User: The target is a type II toxin-antitoxin system HicB family antitoxin from Bacillota.

Target sequence: MRYRKYIGTVEFSGEDNCFFGKVIGIKSLLSYEGKFMEDLKKDFQCVVDDYLEDCKERGVTPEQPYNEFLDV

Starting antibody Fv (heavy chain H: and light chain L:, each numbered sequentially): VH: EVQLVESGAEVKKPGSSVKVSCKASGDTFSKYIFSWVRQAPGQGLEWMGGIIPKRDYTNYAQKFQGRVTITADESTSTAYMELSSLRSEDTAVYYCARLENIGKSKSFLIYGMAVWGQGTTVTVSS VL: QSALTQPASVSGSLGQSVTISCTGSSSNKRRSKRFSWYQQHPGKAPNLMIYDTKRYSGVSNRFSGSKSGNTASLTISGLQAEDEADYYCSSHFSFDSTVFGGGTKLTVL

Co-folded model of the target and the binder:
């Protein structure tokens, strides 16, 4: 999944019967979850938006994702 | 079984610095996230910042940006918090805390501050 | 830090129930589903009680968490004298970032 240049994984947990993932290519730990794929997408976008807002409020520059897919 | 043991109480003068240590026992240090939280006398809890040792990553609350430095030494399983340019309002108890993945399946990255140090009293006075 | 608003104090009688609220200042810009609750007795470190509406291991079932919109609630049923403490909510915007509410002093009458 992609949103505002951030890339997130999509995984399924059989134990919890839900989707989950995390933003890749950054050092901060941004995770998201959802019962259905639509919930997962909304949570991913919300997590990215919250991250960017938190960076702004603290006066720090947001981390940019590594271009690992472009460096192959 | 996991304990966080902080360094002893300190009395400091205004304008000086303090460095508080937090030694973790019993587990692999680098797989956890550590936070520093302070509490002034009669006041609430205040998050100062945190460190992800495995990622060599720190983040600070805006209020402390530029005055606080949080580090970790994996070889000694010890996290550190250093606060500079001390003022009387920095008089507080300083806690370290370990964030734990406490989701039922461990597939969730749900973290709470489940393990706390005993607290380090820092007094800033002339 | 007015990002999370709690009442300064609440009180209740032995055996009754109380609810402590925690309201975020901007629900559309913050994740509301990752609220946590901490109990603190005088002179002691805080104890994790509730994470995302679930009880932490070993916490009495008299403690329950809920949320609706940008408001989390901690409900304590069957009040006991030992429940007299300060209670803090927190929220996470990332795993390395936390905001605490101002705290609520619970008095048991």
């Amino acid at each position: 999944m992609r949103y505002r240049k951030y890339i997130g994984t999509v995984e399924f947990s059989g134990e919890d019967n839900c989707f989950f993932g995390k933003v890749i290519g950054i050092k901060s730990l941004l995770s998201y979850e959802g019962k259905f794929m639509e919930d997962l997408k909304k949570d991913f976008q919300c997590v990215v938006d919250d991250y960017l807002e938190d960076c702004k409020e603290r006066g720090v520059t947001p981390e940019q994702p590594y271009n690992e897919f472009l460096d192959v | 079984e996991v304990q966080l043991v902080e360094s002893g109480a300190e009395v400091k003068k205004p304008g000086s610095s303090v460095k508080v240590s937090c030694k973790a026992s019993g587990d692999t240090f680098s797989k956890y996230i550590f936070s520093w939280v302070r509490q002034a006398p009669g006041q609430g809890l205040e998050w100062m910042g945190g460190i992800i040792p495995k990622r060599d990553y720190t983040n600070y609350a805006q209020k402390f940006q530029g005055r606080v430095t949080i580090t970790a030494d994996e070889s000694t399983s010890t996290a550190y918090m250093e606060l500079s340019s001390l003022r009387s309002e920095d008089t507080a108890v300083y806690y370290c805390a370990r964030l734990e993945n406490i989701g039922k399946s461990k597939s969730f990255l749900i973290y709470g501050m489940a393990v706390w140090g005993q607290g380090t009293t820092v007094t800033v006075s002339s | 830090q007015s990002a999370l608003t709690q009442p300064a104090s609440v009180s209740g009688s032995l055996g009754q129930s109380v609810t402590i609220s925690c309201t975020g200042s901007s629900s559309n810009k913050r994740r509301s589903k990752r609220f946590s609750w901490y109990q603190q007795h005088p002179g002691k470190a805080p104890n994790l009680m509730i994470y995302d509406t679930k009880r932490y291991s070993g916490v009495s079932n008299r403690f329950s968490g809920s949320k609706s919109g940008n408001t989390a609630s901690l409900t304590i049923s069957g009040l006991q004298a030992e429940d007299e403490a300060d209670y803090y909510c927190s929220s996470h915007f990332s795993f390395d970032s936390t905001v605490f509410g101002g705290g609520t002093k619970l008095t048991v009458l």

Reply: All structures and outcomes here are computed predictions, so experiments might show something different.

User: Would H:S105Y with L:R31H make a stronger or weaker binder?

Reply: Neither; predicted binding is comparable, so the starting design remains the template. In CDR-H3, H:Tyr105 only grazes target Glu15 and Asp16, much as serine does. In CDR-L1, histidine loses the backbone hydrogen bond from L:Arg31 to target Asp50. Packing elsewhere is both gained and lost, which may even out.

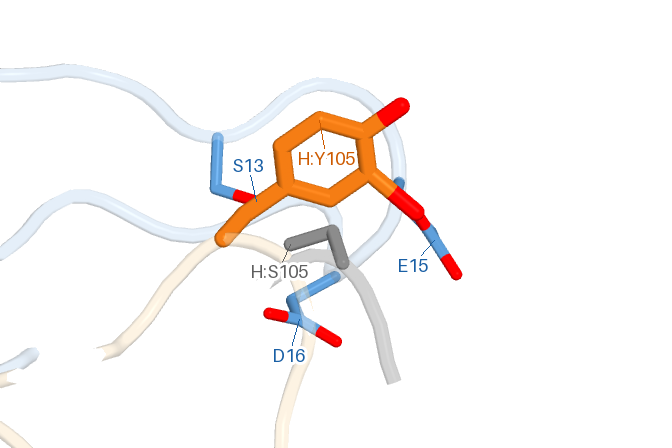
H:S105Y near target Ser13, Glu15 and Asp16, with the old binder overlaid on the new pose, the old side chain gray, the new one orange and target residues blue. The close-ups each come from a single predicted structure, whose polar contacts are dashed; a bond that most other predictions lack is treated as absent in the text.

User: What happens to affinity with L:D96G and L:S97M?

Reply: Predicted affinity falls. In the template's CDR-L3, L:Asp96 hydrogen-bonds to target Ser28 and L:Ser97 brushes target Asp54. The mutant cannot be placed reliably, so its contacts are unknown. Removing the aspartate's bond or loosening the loop with glycine could contribute.

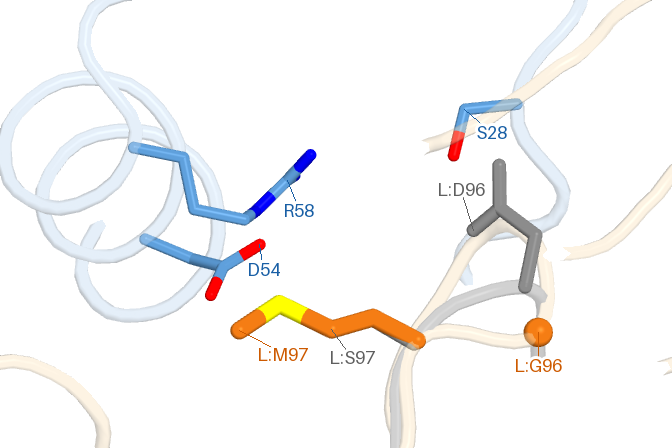
L:D96G and L:S97M overlaid on the template's pose, near target Ser28, Asp54 and Arg58.

User: Is H:I110R with L:S97R worth synthesizing for tighter binding?

Reply: Likely yes; it is predicted to bind better and becomes the template. H:Ile110 in CDR-H3 has no stable contact, whereas arginine forms a salt bridge with target Glu33. L:Arg97 turns a glancing contact with target Asp54 into another bridge, although it also lies against the positive target Arg58. Pairing with these acids seems to outweigh that repulsion and a lost bridge from L:Arg30 to target Glu57, though neither swap is tested alone.

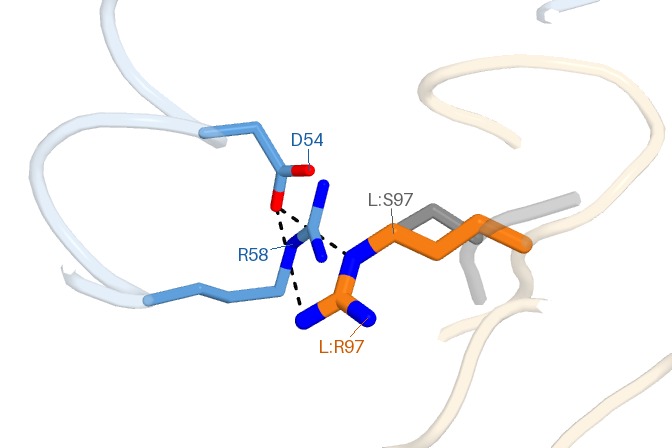
L:S97R beside target Asp54 and Arg58.

User: Do H:I52L and H:S107L weaken or strengthen binding?

Reply: They weaken predicted binding. H:Leu52 in CDR-H2 rests against target Leu29, which isoleucine only skims. H:Ser107 contacts target Phe20, and leucine adds Asp16, Cys18 and Glu33. But the pose shifts: despite new salt bridges from CDR-L1, H:Asn59 loses its hydrogen bond to target Arg58 and H:Phe108 loses some packing. The added bulk may displace useful neighbors.

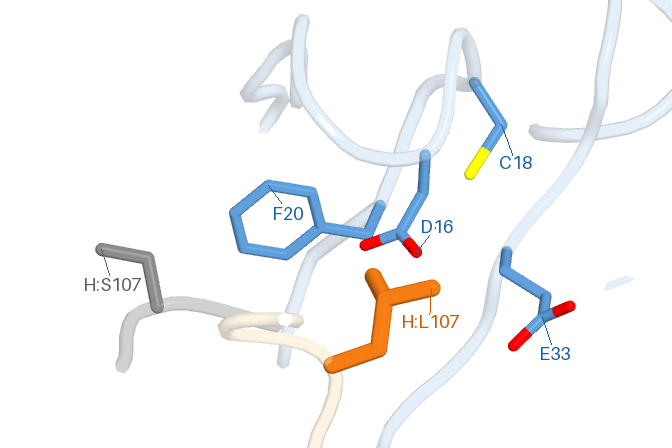
H:S107L near target Asp16, Cys18, Phe20 and Glu33, with the old binder overlaid on the new pose.

User: Would you call the mutant with H:Y57Q and L:R97E stronger or weaker?

Reply: Weaker, by prediction. In the template, H:Tyr57 of CDR-H2 lies against target Lys27 and Ser28 and hydrogen-bonds to the latter, while L:Arg97 pairs with target Asp54. No dependable pose emerges for the mutant, but losing the ring and placing an acid near Asp54 are both plausible costs.

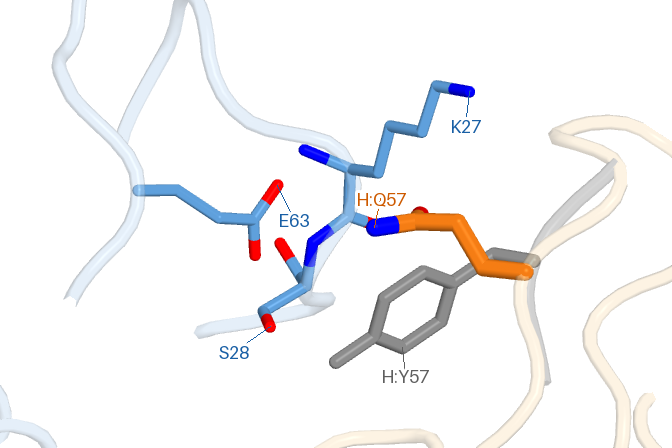
H:Y57Q overlaid on the template's pose, near target Lys27, Ser28 and Glu63.

User: How does affinity respond to H:F108V with L:R31K?

Reply: Computed affinity rises, and both swaps enter the template. In CDR-H3, H:Val108 keeps phenylalanine's contacts with target Asp16, Phe20 and Glu33, giving up Cys18. L:Lys31 makes a backbone hydrogen bond to target Asp50, which the arginine by now only brushes. A compact side chain may fit the Phe20 patch more easily, but either swap could account for the gain.

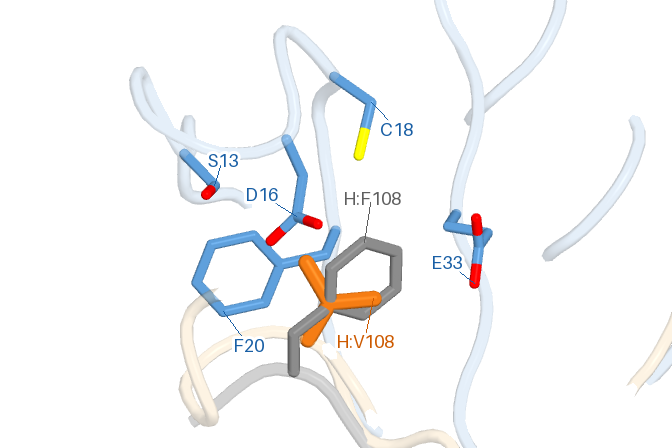
H:F108V among target Ser13, Asp16, Cys18, Phe20 and Glu33.

User: If I want tighter binding, should I make H:R55E with H:R110E?

Reply: No, it is predicted to bind far worse. H:Arg55 in CDR-H2 hydrogen-bonds to the backbone of target Ile26, Lys27 and Ser28; glutamate cannot donate those bonds and hardly reaches Lys27. H:Arg110 bridges target Asp16 and Glu33, whereas H:Glu110 sets a negative charge beside Glu33. The charge reversals probably remove two anchors at once.

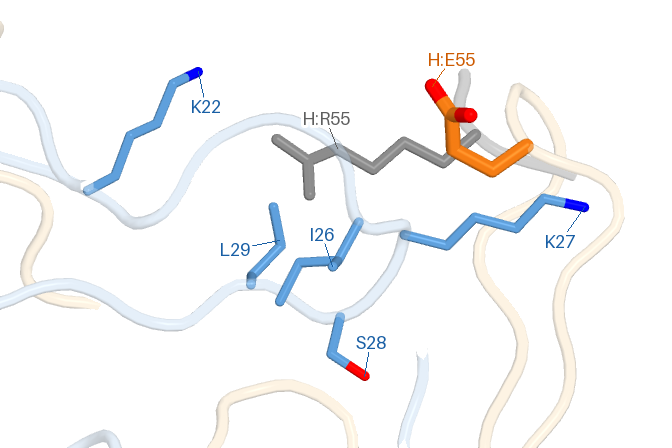
H:R55E near target Lys22, Ile26, Lys27, Ser28 and Leu29.

User: Does H:S105R with L:F95S strengthen or weaken binding?

Reply: It greatly weakens modelled binding. H:Ser105 touches target Glu15 and hydrogen-bonds to target Asp16 through both backbone and side chain. L:Phe95 in CDR-L3 meets target Leu29 through packing and a backbone-to-backbone hydrogen bond. Neither replacement holds a lasting contact. Even beside acids, arginine may be too long for a site where serine fits closely, while serine lacks phenylalanine's nonpolar surface.

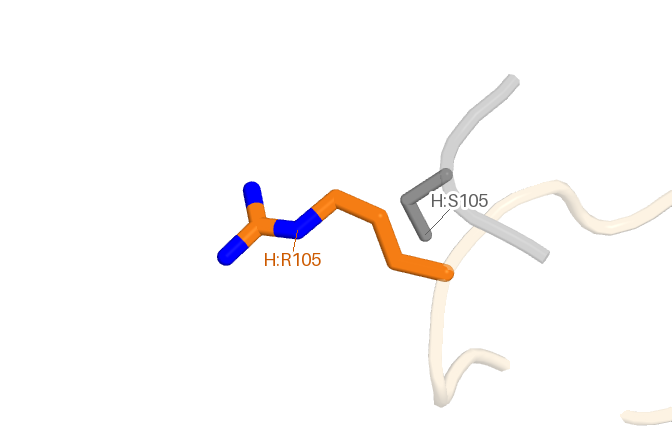
H:S105R with the old binder overlaid on the new pose and no target residue near enough to draw.

User: Is the binder stronger or weaker with H:Y57W and L:D96W?

Reply: Much weaker, as predicted. Both original residues sit against target Ser28, and neither tryptophan does: H:Trp57 keeps only target Lys27, which L:Trp96 just grazes. The binder shifts, and H:Arg55 loses its bonds to the target backbone at Ile26 and Ser28. Two large rings probably crowd this loop.

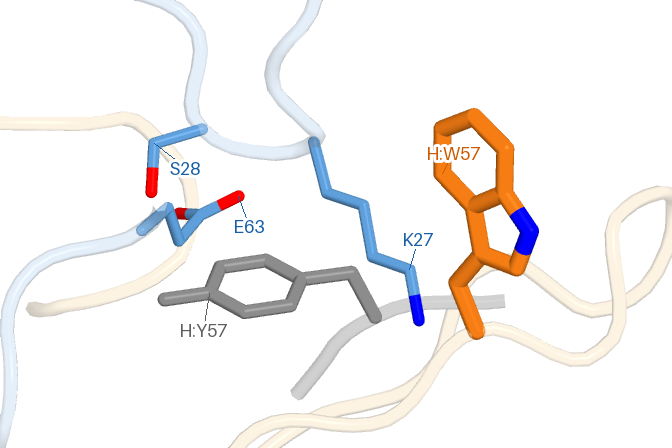
H:Y57W near target Lys27, Ser28 and Glu63.

User: What do H:G103S and L:K54T do to affinity?

Reply: Predicted affinity rises, making this mutant the template. H:Gly103 in CDR-H3 has no persistent contact, and serine only skims target Asp16. Position L:54 in CDR-L2 makes no stable contact before or after, so direct contacts do not explain the gain. However, H:Lys104 gains a backbone hydrogen bond to target Asp16 and H:Val108 reaches target Cys18, suggesting that serine may steady the loop.

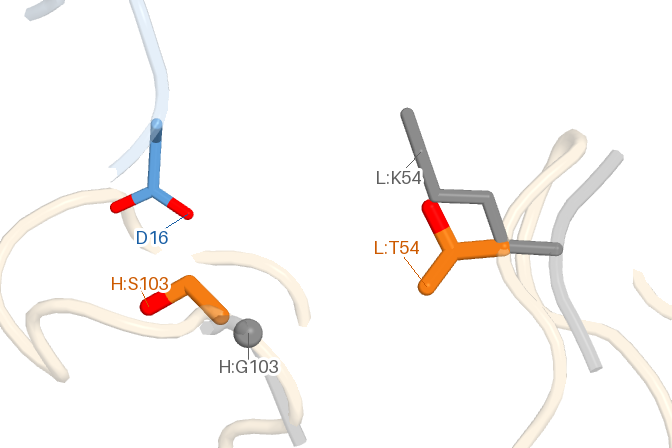
H:G103S and L:K54T, with target Asp16.

User: Is H:N59Q with H:S105T worth making to tighten binding?

Reply: No, it is expected to bind worse. H:Asn59 in CDR-H2 hydrogen-bonds to target Arg58, which the longer glutamine scarcely touches. H:Thr105 keeps serine's contact with target Glu15 and side-chain bond to Asp16, but loses the backbone bond. H:Arg55 also lets go of target Ile26. These hydrogen bonds seem to need precise geometry, and new light-chain contacts apparently do not compensate.

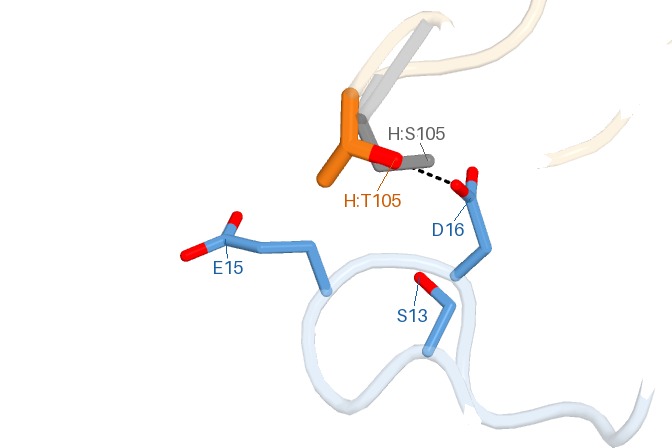
H:S105T beside target Ser13, Glu15 and Asp16.

User: Do H:S107E and L:S94N weaken or strengthen binding?

Reply: Neither; computed binding is steady, and the template stays. H:Glu107 lies against target Phe20, as serine does. In CDR-L3, L:Ser94 hydrogen-bonds to the backbone of target Leu29, while asparagine instead touches and bonds to target Ser31. That looks like an even trade.

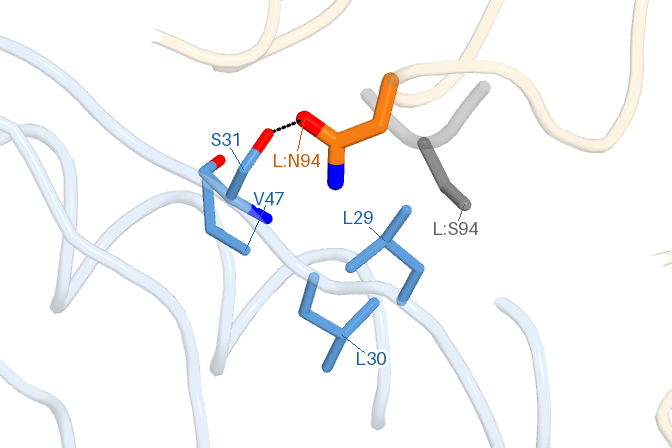
L:S94N near target Leu29, Leu30, Ser31 and Val47.

User: Would H:R55P with H:V108W give a stronger or weaker binder?

Reply: A weaker one, according to the prediction. H:Pro55 touches target Lys27 but cannot supply arginine's hydrogen bonds to the target backbone. H:Trp108 retains valine's contacts, adds target Ser13 and hydrogen-bonds to target Glu33, yet H:Lys104 and H:Ser105 lose their bonds to target Asp16. Either set of losses could outweigh the extra packing.

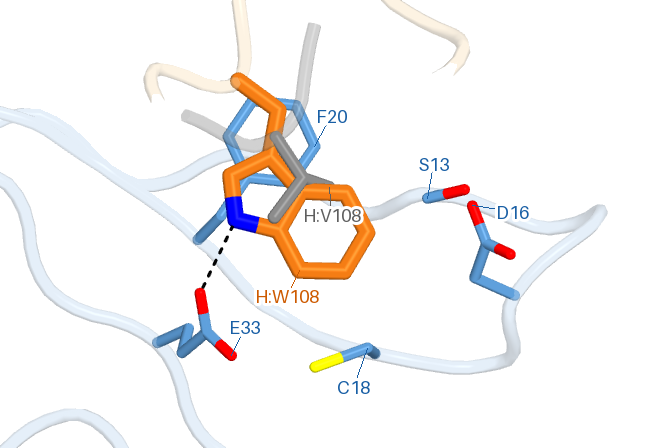
H:V108W among target Ser13, Asp16, Cys18, Phe20 and Glu33.

User: Where does affinity go with H:V108F and L:R97I?

Reply: Modelled affinity falls sharply. H:Phe108 touches the same target residues as valine, while L:Ile97 rests on target Asp54 without arginine's salt bridge. H:Ser105 also loses a hydrogen bond to target Asp16, and H:Leu109 comes off target Leu29 and Ser31. Both the missing bridge and a disturbed CDR-H3 may contribute.

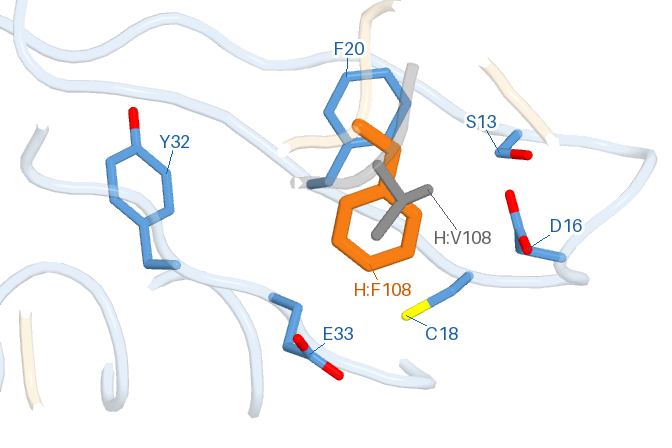
H:V108F among target Ser13, Asp16, Cys18, Phe20, Tyr32 and Glu33.

User: For tighter binding, is H:N59S with H:V108W worth synthesizing?

Reply: No, predicted binding is worse. H:Ser59 loses asparagine's bond to target Arg58, perhaps being too short. H:Trp108 again adds target Ser13 and a bond to Glu33. H:Lys104 gains a salt bridge with target Glu15 but again loses its backbone bond to Asp16. That recurrence suggests tryptophan disturbs the loop, although it is never tested alone.

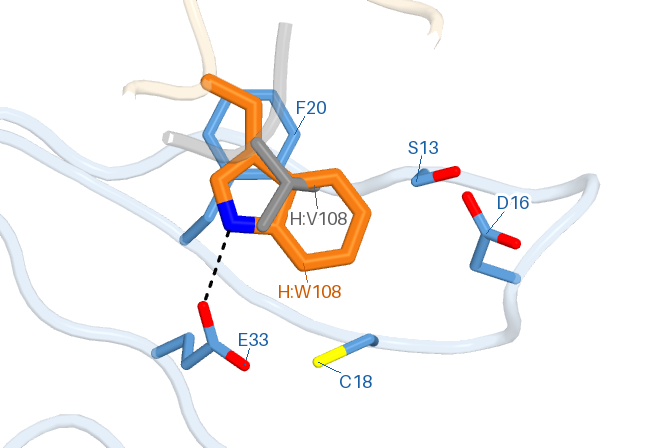
H:V108W with target Ser13, Asp16, Cys18, Phe20 and Glu33.

User: Which design is best overall?

Reply: The template carrying H:G103S, H:F108V, H:I110R, L:R31K, L:K54T and L:S97R. It is predicted to bind far better than the starting design, with a confidently modelled interface.

Its sequence: VH: EVQLVESGAEVKKPGSSVKVSCKASGDTFSKYIFSWVRQAPGQGLEWMGGIIPKRDYTNYAQKFQGRVTITADESTSTAYMELSSLRSEDTAVYYCARLENISKSKSVLRYGMAVWGQGTTVTVSS VL: QSALTQPASVSGSLGQSVTISCTGSSSNKRKSKRFSWYQQHPGKAPNLMIYDTTRYSGVSNRFSGSKSGNTASLTISGLQAEDEADYYCSSHFSFDRTVFGGGTKLTVL

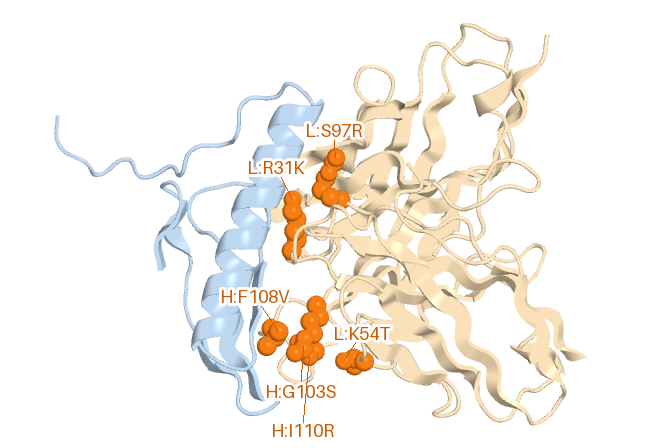
The whole final complex, with the target pale blue, the binder pale orange and side chains that differ from the start as orange spheres.

User: What does this target want from a binder?

Reply: The predictions favor arginines facing its acids: H:Arg110 at target Asp16 and Glu33, and L:Arg97 at target Asp54. Around target Asp16 and Phe20, they favor compact CDR-H3 residues, with hydrogen-bonding H:Ser105, nonpolar H:Val108 and possibly H:Ser103 as support.

Along the target loop from Ile26 to Leu29, they favor H:Arg55 as a donor to the backbone, with aromatic packing from H:Tyr57 and L:Phe95 and the modestly sized L:Asp96 nearby. H:Asn59 appears to have a suitable reach for target Arg58.

They disfavor acids at H:55, H:110 and L:97, large rings at H:108, paired tryptophans beside target Ser28, and extra packing that costs existing hydrogen bonds. Since every mutant carries two swaps, each single-position preference remains an inference.